Student: The target is a cyclic nucleotide-binding domain-containing protein from Actinomycetes.

Target sequence: MSEFAHLASLSPAELAALARTGREVSFRTGERVITEGRPAQRCWLIRRGRVRLDVHVPGRCDVVVQTLGHGDLLGWSWLVPPYRWHFGAVADEPVHAIEFDTAALSELADEDPSFGRALTLMLFQALLERLQATRARLLDLYRNPAGGGVEYPCHGGAGQVPR

Starting binder: HESKQSRLLKEISELVEKLKKSDGDPEEQAVLYDRLIDLVEELLHDVLSADDSDDDDDDDDEEEELEKRPVDEYFKKVWKVLKKLAKLVAA

The two are predicted to dock like this:
């Protein structure tokens, strides 16, 4: 995922338009990037560092769901009703990212169908890469549907995704 | 050796790359988008091993109108399946 290969396929005009919806941000180790349950109004493209996705389970420790790093897109819940974060996210080391305003992205896509097409395809590719990277974990999560059989990735080791 | 899911992801990725570069005939693009939707739905079926999410797939937005409309209307269908995939990774 060097230098966001999917962005390289965008025209200069499309890259400029995307950049106007985004800004560079940094997070310190331990800083919370996403608070579970809040409105999902942003997404991030991670340039450096690692971000740990977690969920709070009443009566249990916070459970690490997944760790994201360079080139990963963080924050997909803005696409899914009710548009609220179902997981939290914490910087596991110093993080540098590009933060996008999803309302601004949506407005630009509505105003410019060519940009909307490019954005949709870029998001599709980013999502596909995520699915390829987490395929075994994905199968495990969905083999245990509904609240009665969720298996956390913490069995068999540290109970978190180290690294 | 490639699993079914790995093969589907590869095919979907290649199709998306073709669409990103495409400036061709709108009808040809519509066929490519329709194939993309079919492949993603096949992947979702294989991943979920069940049809319990069919219910929220079959609303008004997937009307046949898209089959007669410009490529922009196919984005609504593609966006819908993108949202289904996003549920798998959403945090």
């Amino acid at each position: 995922m060097s230098e966001f290969a999917h962005l390289a396929s965008l025209s200069p005009a499309e890259l400029a338009a995307l950049a106007r919806t985004g800004r560079e941000v940094s997070f310190r180790t331990g800083e919370r990037v996403i608070t579970e349950g809040r409105p999902a109004q942003r997404c991030w493209l991670i340039r450096r560092g690692r971000v740990r996705l977690d969920v709070h389970v009443p009566g249990r420790c916070d459970v690490v769901v997944q760790t994201l790093g360079h080139g990963d897109l963080l924050g997909w819940s803005w696409l899914v009703p009710p548009y609220r974060w179902h997981f939290g996210a914490v910087a596991d080391e110093p993080v540098h990212a590009i933060e996008f305003d999803t309302a601004a992205l949506s407005e630009l896509a509505d105003e410019d169908p060519s940009f909307g097409r490019a954005l949709t395809l870029m998001l599709f590719q980013a999502l596909l890469e995520r699915l390829q990277a987490t395929r075994a974990r994905l199968l495990d999560l969905y083999r245990n549907p509904a609240g009665g059989g969720v298996e956390y990735p913490c069995h068999g080791g540290a109970g978190q995704v180290p690294r | 050796h490639e699993s079914k899911q790995s093969r589907l992801l590869k095919e979907i990725s290649e199709l998306v790359e073709k669409l990103k570069k495409s400036d061709g005939d709108p009808e040809e693009q519509a066929v490519l988008y329709d194939r993309l939707i079919d492949l993603v739905e096949e992947l979702l079926h294989d991943v979920l091993s069940a049809d319990d999410s069919d219910d929220d797939d079959d609303d008004d937005d997937e009307e046949e109108e898209l089959e007669k409309r410009p490529v922009d209307e196919y984005f609504k269908k593609v966006w819908k399946v993108l949202k289904k995939l996003a549920k798998l990774v959403a945090a």

Tutor: All structures and binding effects here are computed, and would take experiments to confirm.

Student: What comes of giving the binder arginine in place of Lys20, threonine in place of Val40 and asparagine in place of Val47?

Tutor: Lys20, in helix 1, meets target Leu121 and Gln125; in helix 2, Val40 touches target Phe124 and Val47 has no steady partner. The predicted gain is large, and this becomes the reference. Arg20 keeps Leu121 and hydrogen-bonds to target Ser9 and the His6 backbone, while Thr40 still touches Phe124. Arginine's multiple hydrogen-bond donors may help, though no replacement is tested alone.

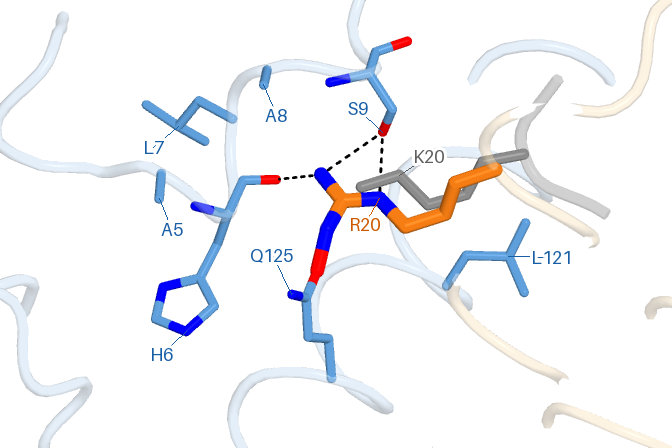
Arginine (orange) in place of Lys20 (gray), with target residues including His6, Ser9 and Leu121 in blue. Only one of the repeated predictions is pictured each time, with dashes for its possible hydrogen bonds; some don't hold up in repeat predictions, and the text doesn't count them.

Student: And leucine in place of Pro26, methionine in place of Thr40 and tyrosine in place of Phe75?

Tutor: Pro26 lies off the interface, Thr40 touches target Phe124, and Phe75, in helix 3, meets target Gly116, Arg117 and Thr120. Predicted affinity is much lower. Tyr75 adds target Pro113 and Met40 keeps Phe124, but binder Val81 loses that ring, perhaps through crowding by methionine.

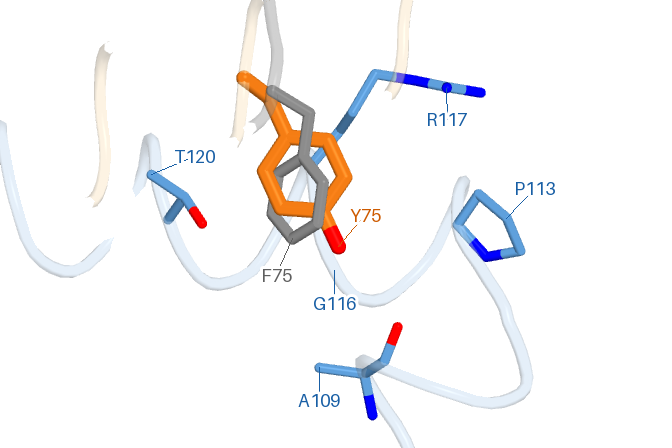
Tyrosine in place of Phe75, near target Pro113, Arg117 and Thr120.

Student: What about alanine in place of Ser6, tyrosine in place of Leu85 and phenylalanine in place of Val89?

Tutor: Ser6 grazes target Arg135; in helix 3, Leu85 and Val89 share target Leu127 and Leu131. Computed binding goes down sharply. No reliable pose emerges, so overcrowding by the two rings is only a guess.

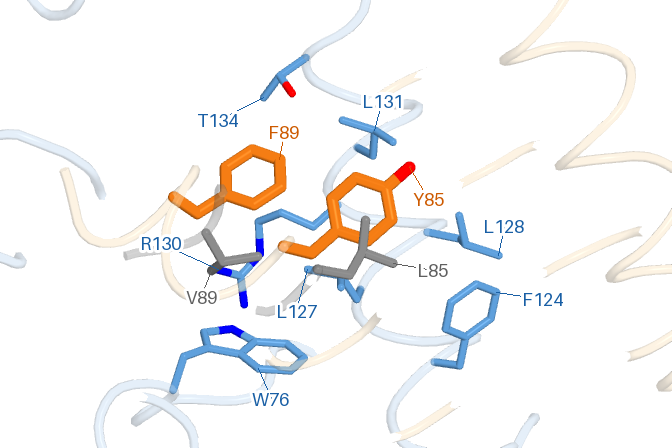
Tyrosine in place of Leu85 and phenylalanine in place of Val89, with target Leu127 and Leu131.

Student: Alanine in place of Val16, leucine in place of Arg20 and isoleucine in place of Leu82?

Tutor: Val16 touches target Leu121, Phe124 and Gln125, Arg20 makes its hydrogen bonds, and Leu82, in helix 3, rests on target Leu123, Phe124 and Leu127. This variant is a poorer predicted binder. Ile82 adds target Thr120, but positions 16 and 20 disengage and the binder shifts, suggesting a loosened helix 1.

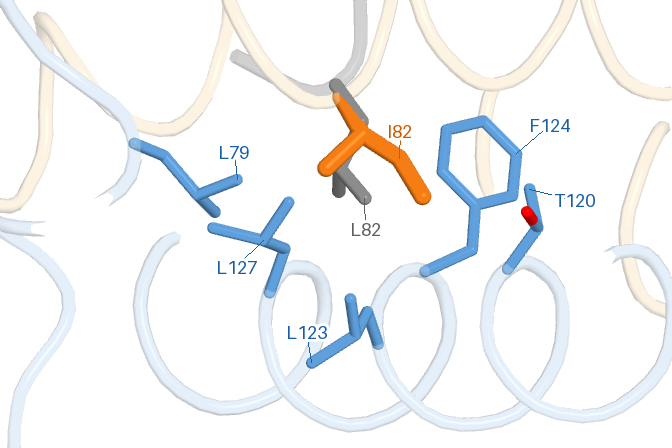
Isoleucine in place of Leu82, near target Leu123, Phe124 and Leu127.

Student: How does isoleucine in place of Ala30 fare with tyrosine in place of Phe75?

Tutor: Ala30 has no steady partner; Phe75 lies against target Gly116, Arg117 and Thr120. The pair is expected to enhance affinity and is carried forward. Tyr75 reaches target Pro113 and hydrogen-bonds to the target's Ala109 backbone, a possible benefit of its hydroxyl. Tyrosine alone therefore seems unlikely to explain the earlier loss.

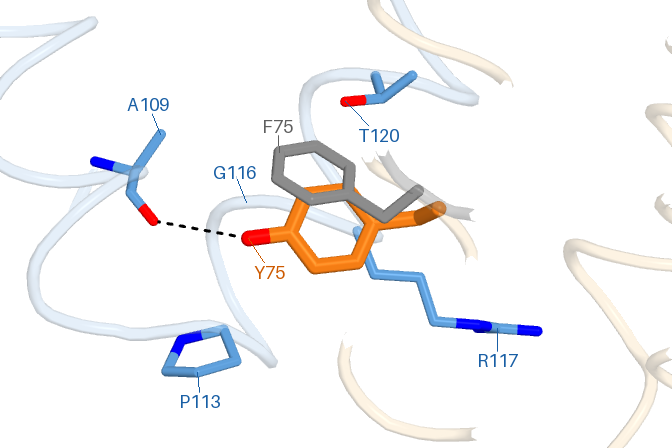
Tyrosine in place of Phe75, near target Ala109, Pro113 and Arg117.

Student: What happens with asparagine in place of Leu82 and alanine in place of Lys83?

Tutor: Leu82 covers target Leu123, Phe124 and Leu127, and Lys83 touches target Leu79. There is a large predicted loss. Both positions keep those partners, and Asn82 hydrogen-bonds to the target's Thr120 backbone, but the binder moves. That bond probably cannot repay burying a polar amide among hydrophobic residues.

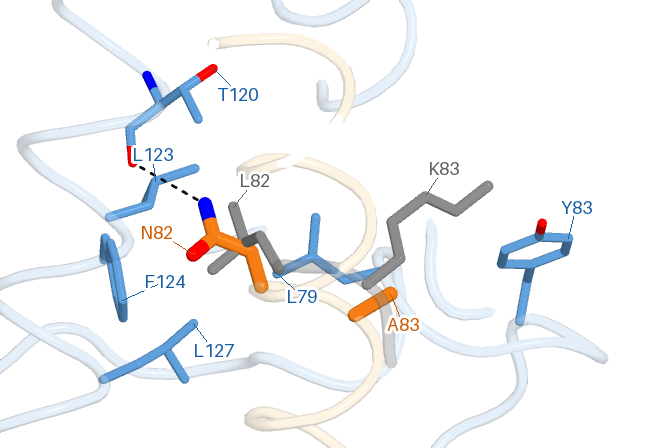
Asparagine in place of Leu82 and alanine in place of Lys83, with target Leu79, Thr120 and Phe124.

Student: Arginine in place of Lys10, with leucine in place of Tyr33?

Tutor: Lys10 brushes target Gln132, and Tyr33, in helix 2, hydrogen-bonds to target Arg117. Predicted affinity is higher, making this the reference. Neither new residue holds a steady contact, but binder Asp72 forms a salt bridge with Arg117, and Tyr75 trades target Ala109 and Pro113 for Thr120 and Leu121. Removing Tyr33 may free Arg117 for a charged partner.

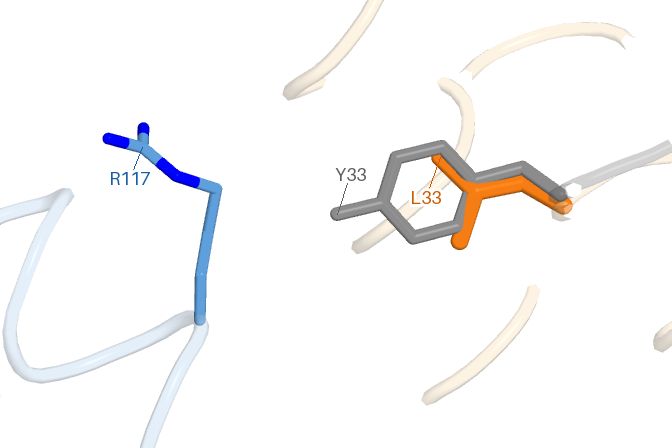
Leucine in place of Tyr33, with target Arg117.

Student: How about leucine in place of Pro26 and methionine in place of Val78?

Tutor: Pro26 has no lasting contact; Val78, in helix 3, meets target Thr120 and Phe124. Computed binding goes down. Met78 adds target Leu121, which binder Tyr75 loses, and helix 1 gives up hydrogen bonds. The longer side chain may displace its neighbours.

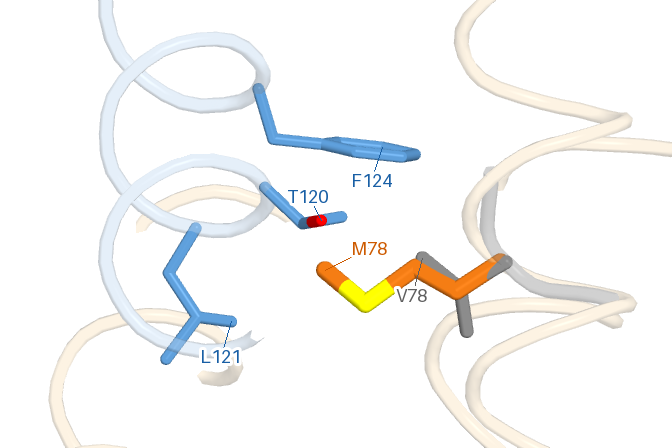
Methionine in place of Val78, with target Thr120, Leu121 and Phe124.

Student: And lysine in place of Ile12, with glutamine in place of Arg20?

Tutor: Ile12, in helix 1, lies against target Phe124 and Leu128, while Arg20 bonds to target His6 and Ser9. This is a far poorer predicted binder. Its placement is uncertain, but a charge on that hydrophobic patch is plausibly costly.

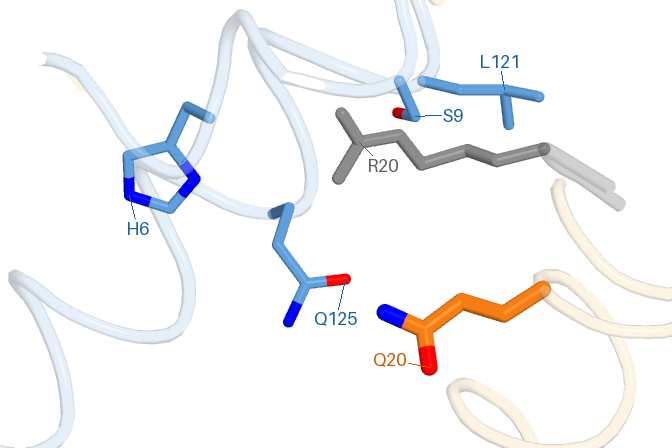
Glutamine in place of Arg20, overlaid on the reference pose, with target His6, Ser9 and Leu121.

Student: What do lysine in place of Glu27 and methionine in place of Thr40 do?

Tutor: Glu27 has no steady partner, and Thr40 touches target Phe124. They are expected to reduce affinity greatly. Met40 keeps Phe124, but binder Val78 loses it. Both variants with Met40 cost a neighbour that ring, which suggests limited room.

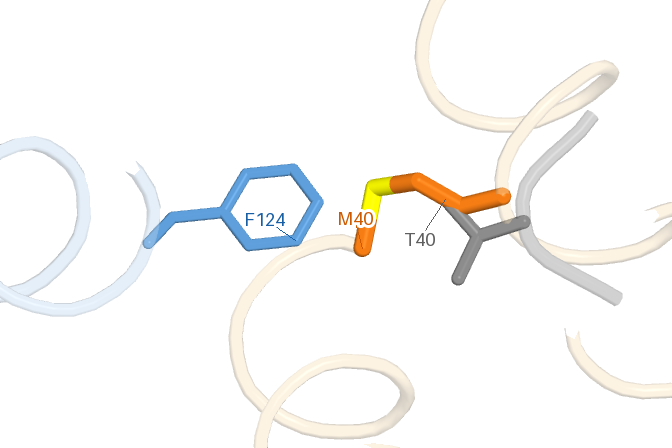
Methionine in place of Thr40, beside target Phe124.

Student: Leucine in place of Arg20, and leucine in place of Ala90?

Tutor: Arg20 holds target His6, Ser9 and Leu121; Ala90, just past helix 3, touches target His86. Predicted affinity is far lower. Leu90 spreads onto target Trp76, Ser77, Val80 and Phe87, but Leu20 disengages and the binder repositions. The added packing apparently cannot make up for helix 1's lost contacts.

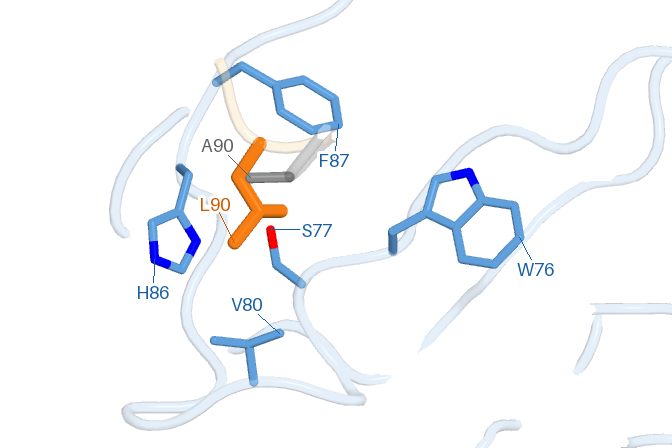
Leucine in place of Ala90, with target Trp76, His86 and Phe87.

Student: What about tyrosine in place of Leu33 with methionine in place of Val78?

Tutor: Leu33 makes no steady contact, and Val78 meets target Thr120 and Phe124. The predicted loss is large. Met78 keeps both partners, while Tyr33 settles against target Arg117 and binder Tyr75 leaves it. The tyrosines may compete there, adding to any cost of methionine.

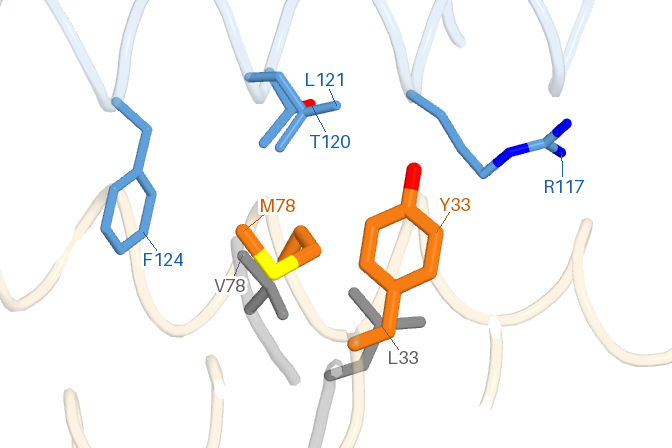
Methionine in place of Val78 and tyrosine in place of Leu33, with target Arg117, Thr120 and Phe124.

Student: And arginine in place of Tyr75, with threonine in place of Leu82?

Tutor: Tyr75 rests on target Arg117, Thr120 and Leu121, and Leu82 on target Leu123, Phe124 and Leu127. Computed binding goes down steeply, without a trustworthy pose. Arginine might repel Arg117, and threonine offers less hydrophobic surface.

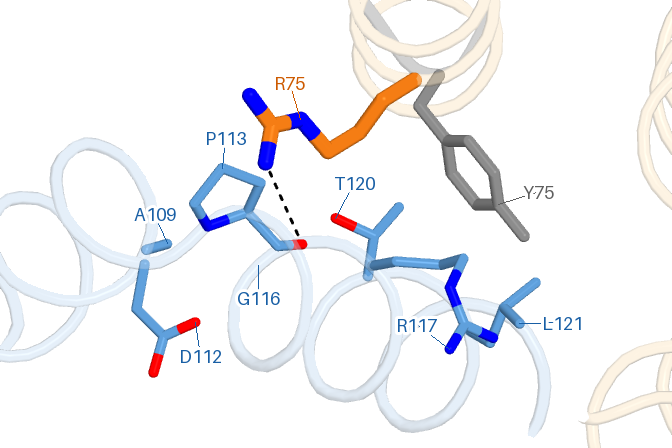
Arginine in place of Tyr75, with target Arg117, Thr120 and Leu121.

Student: How do valine in place of Leu19 and isoleucine in place of Leu82 fare?

Tutor: Leu19, in helix 1, touches target Leu121, and Leu82 the patch around target Phe124. The variant is a much poorer predicted binder. Ile82 adds target Thr120, but Val19 loses contact and the binder moves. Valine may be too short, and branching beside the backbone may suit neither site.

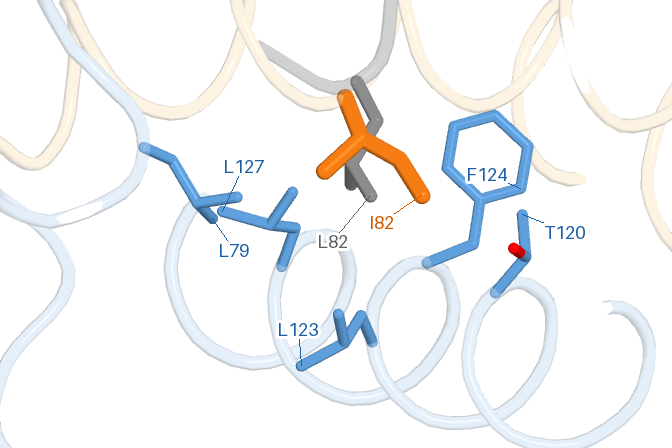
Isoleucine in place of Leu82, with target Thr120, Leu123 and Phe124.

Student: Tyrosine in place of Leu33, serine in place of Lys76 and proline in place of Lys87?

Tutor: Of these, only Lys87, in helix 3, has a steady partner, target Val80. Predicted affinity is much lower. Pro87 keeps Val80 and Tyr33 grazes target Arg117 and Leu121, so the contacts explain little. Proline, lacking a backbone amide hydrogen, may destabilize the helix.

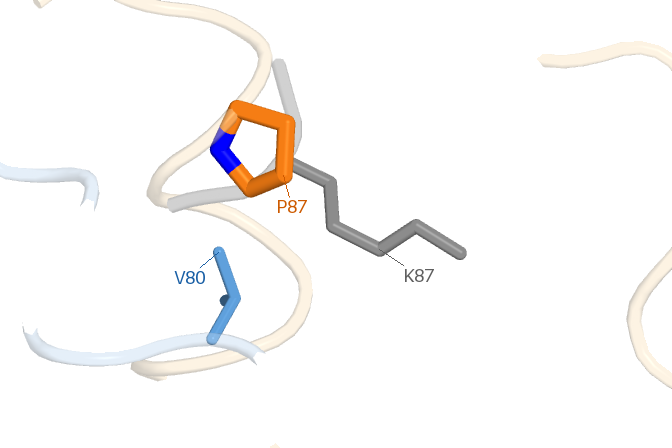
Proline in place of Lys87, beside target Val80.

Student: What comes of histidine in place of Leu19 and phenylalanine in place of Leu82?

Tutor: Leu19 meets target Leu121; Leu82 meets target Leu123, Phe124 and Leu127. The pair is expected to reduce affinity substantially. Phe82 also reaches target Trp76 and Leu79, but His19 finds no steady partner and the binder shifts. The ring may be too bulky, or histidine too polar.

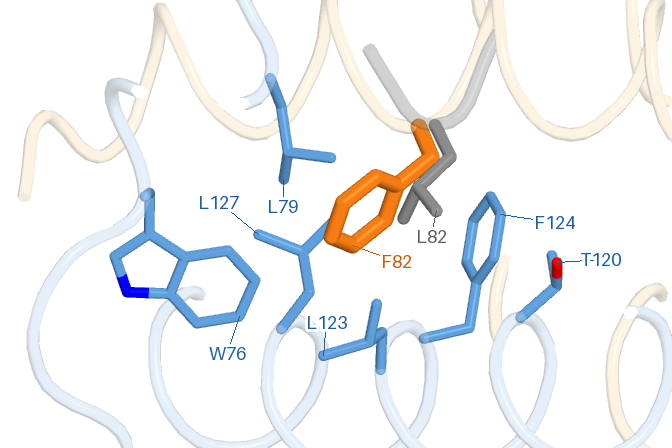
Phenylalanine in place of Leu82, with target Trp76, Leu79 and Phe124.

Student: And tyrosine in place of Leu82, with lysine in place of Ala86?

Tutor: Leu82 occupies its hydrophobic patch, and Ala86, one turn along, touches target Leu79. This brings a large predicted loss. With no dependable pose, a poor fit for the bigger, more polar side chains remains conjecture.

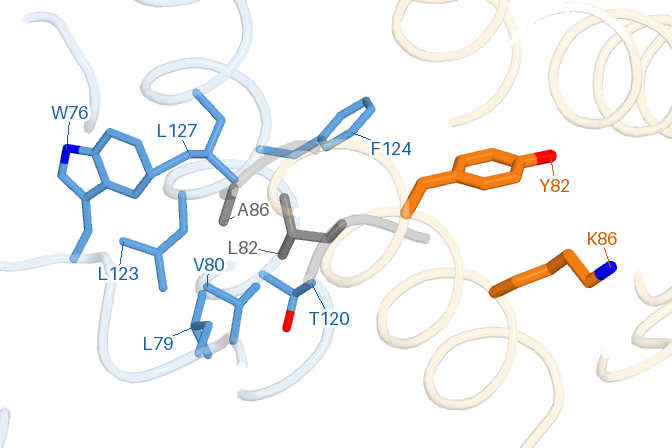
Tyrosine in place of Leu82 and lysine in place of Ala86, with target Leu79, Leu123 and Phe124.

Student: What about valine in place of Arg20 and leucine in place of Ala86?

Tutor: Arg20 bonds to target His6 and Ser9, and Ala86 sits against target Leu79. Computed binding goes far down. Val20 disengages, Leu86 only brushes target Leu127, and the binder is displaced. Valine's side chain cannot hydrogen-bond, and leucine may not fit alanine's space.

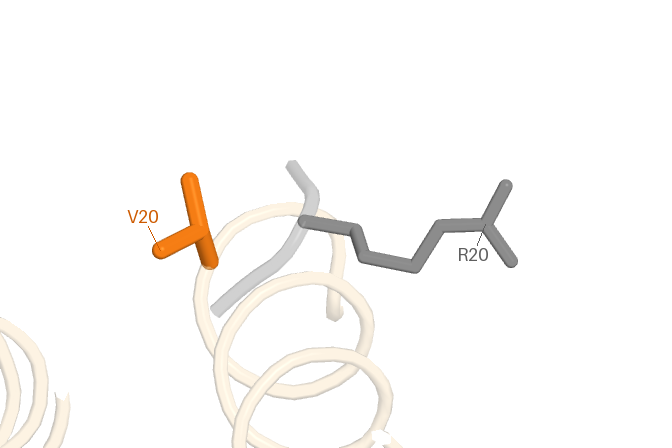
Valine in place of Arg20, with the reference overlaid on the new pose and no target residue near enough to draw.

Student: Which design comes out best, and what does this target want?

Tutor: The variant carrying Arg10, Arg20, Ile30, Leu33, Thr40, Asn47 and Tyr75 is the best, a far better predicted binder than the start, with a confidently modelled interface.

Final binder: HESKQSRLLREISELVEKLRKSDGDPEEQIVLLDRLIDLTEELLHDNLSADDSDDDDDDDDEEEELEKRPVDEYYKKVWKVLKKLAKLVAA

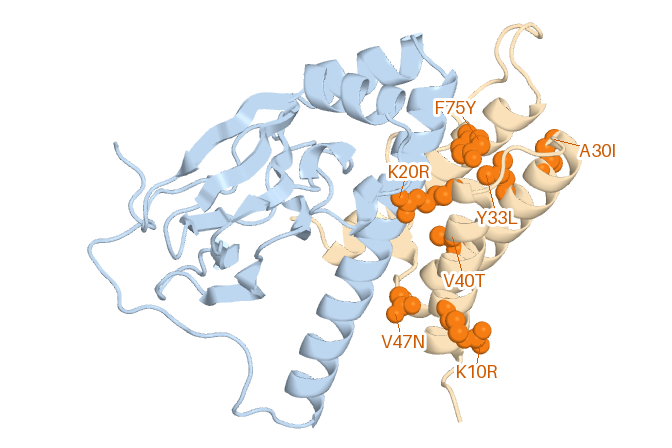
The final complex, with the target pale blue, the binder pale orange and side chains that differ from the start as orange spheres.

The predictions favor a closely fitted hydrophobic face over target Leu121, Leu123, Phe124, Leu127, Leu128 and Leu131. The binder supplies it mainly through Ile12, Val16 and Leu19 in helix 1 and Val78, Trp79, Leu82, Leu85 and Val89 in helix 3, with small residues at 40 and 86. At the edges, they favor arginine at 20 for hydrogen bonds to target His6 and Ser9, tyrosine at 75 against target Arg117, and leucine at 33, which may leave that arginine to binder Asp72.

They disfavor variants that replace Leu82 or Arg20, put methionine at 40 or 78, add charges or large rings to the hydrophobic face, or put proline in helix 3. Because the replacements come in groups, each preference for a single position is an inference.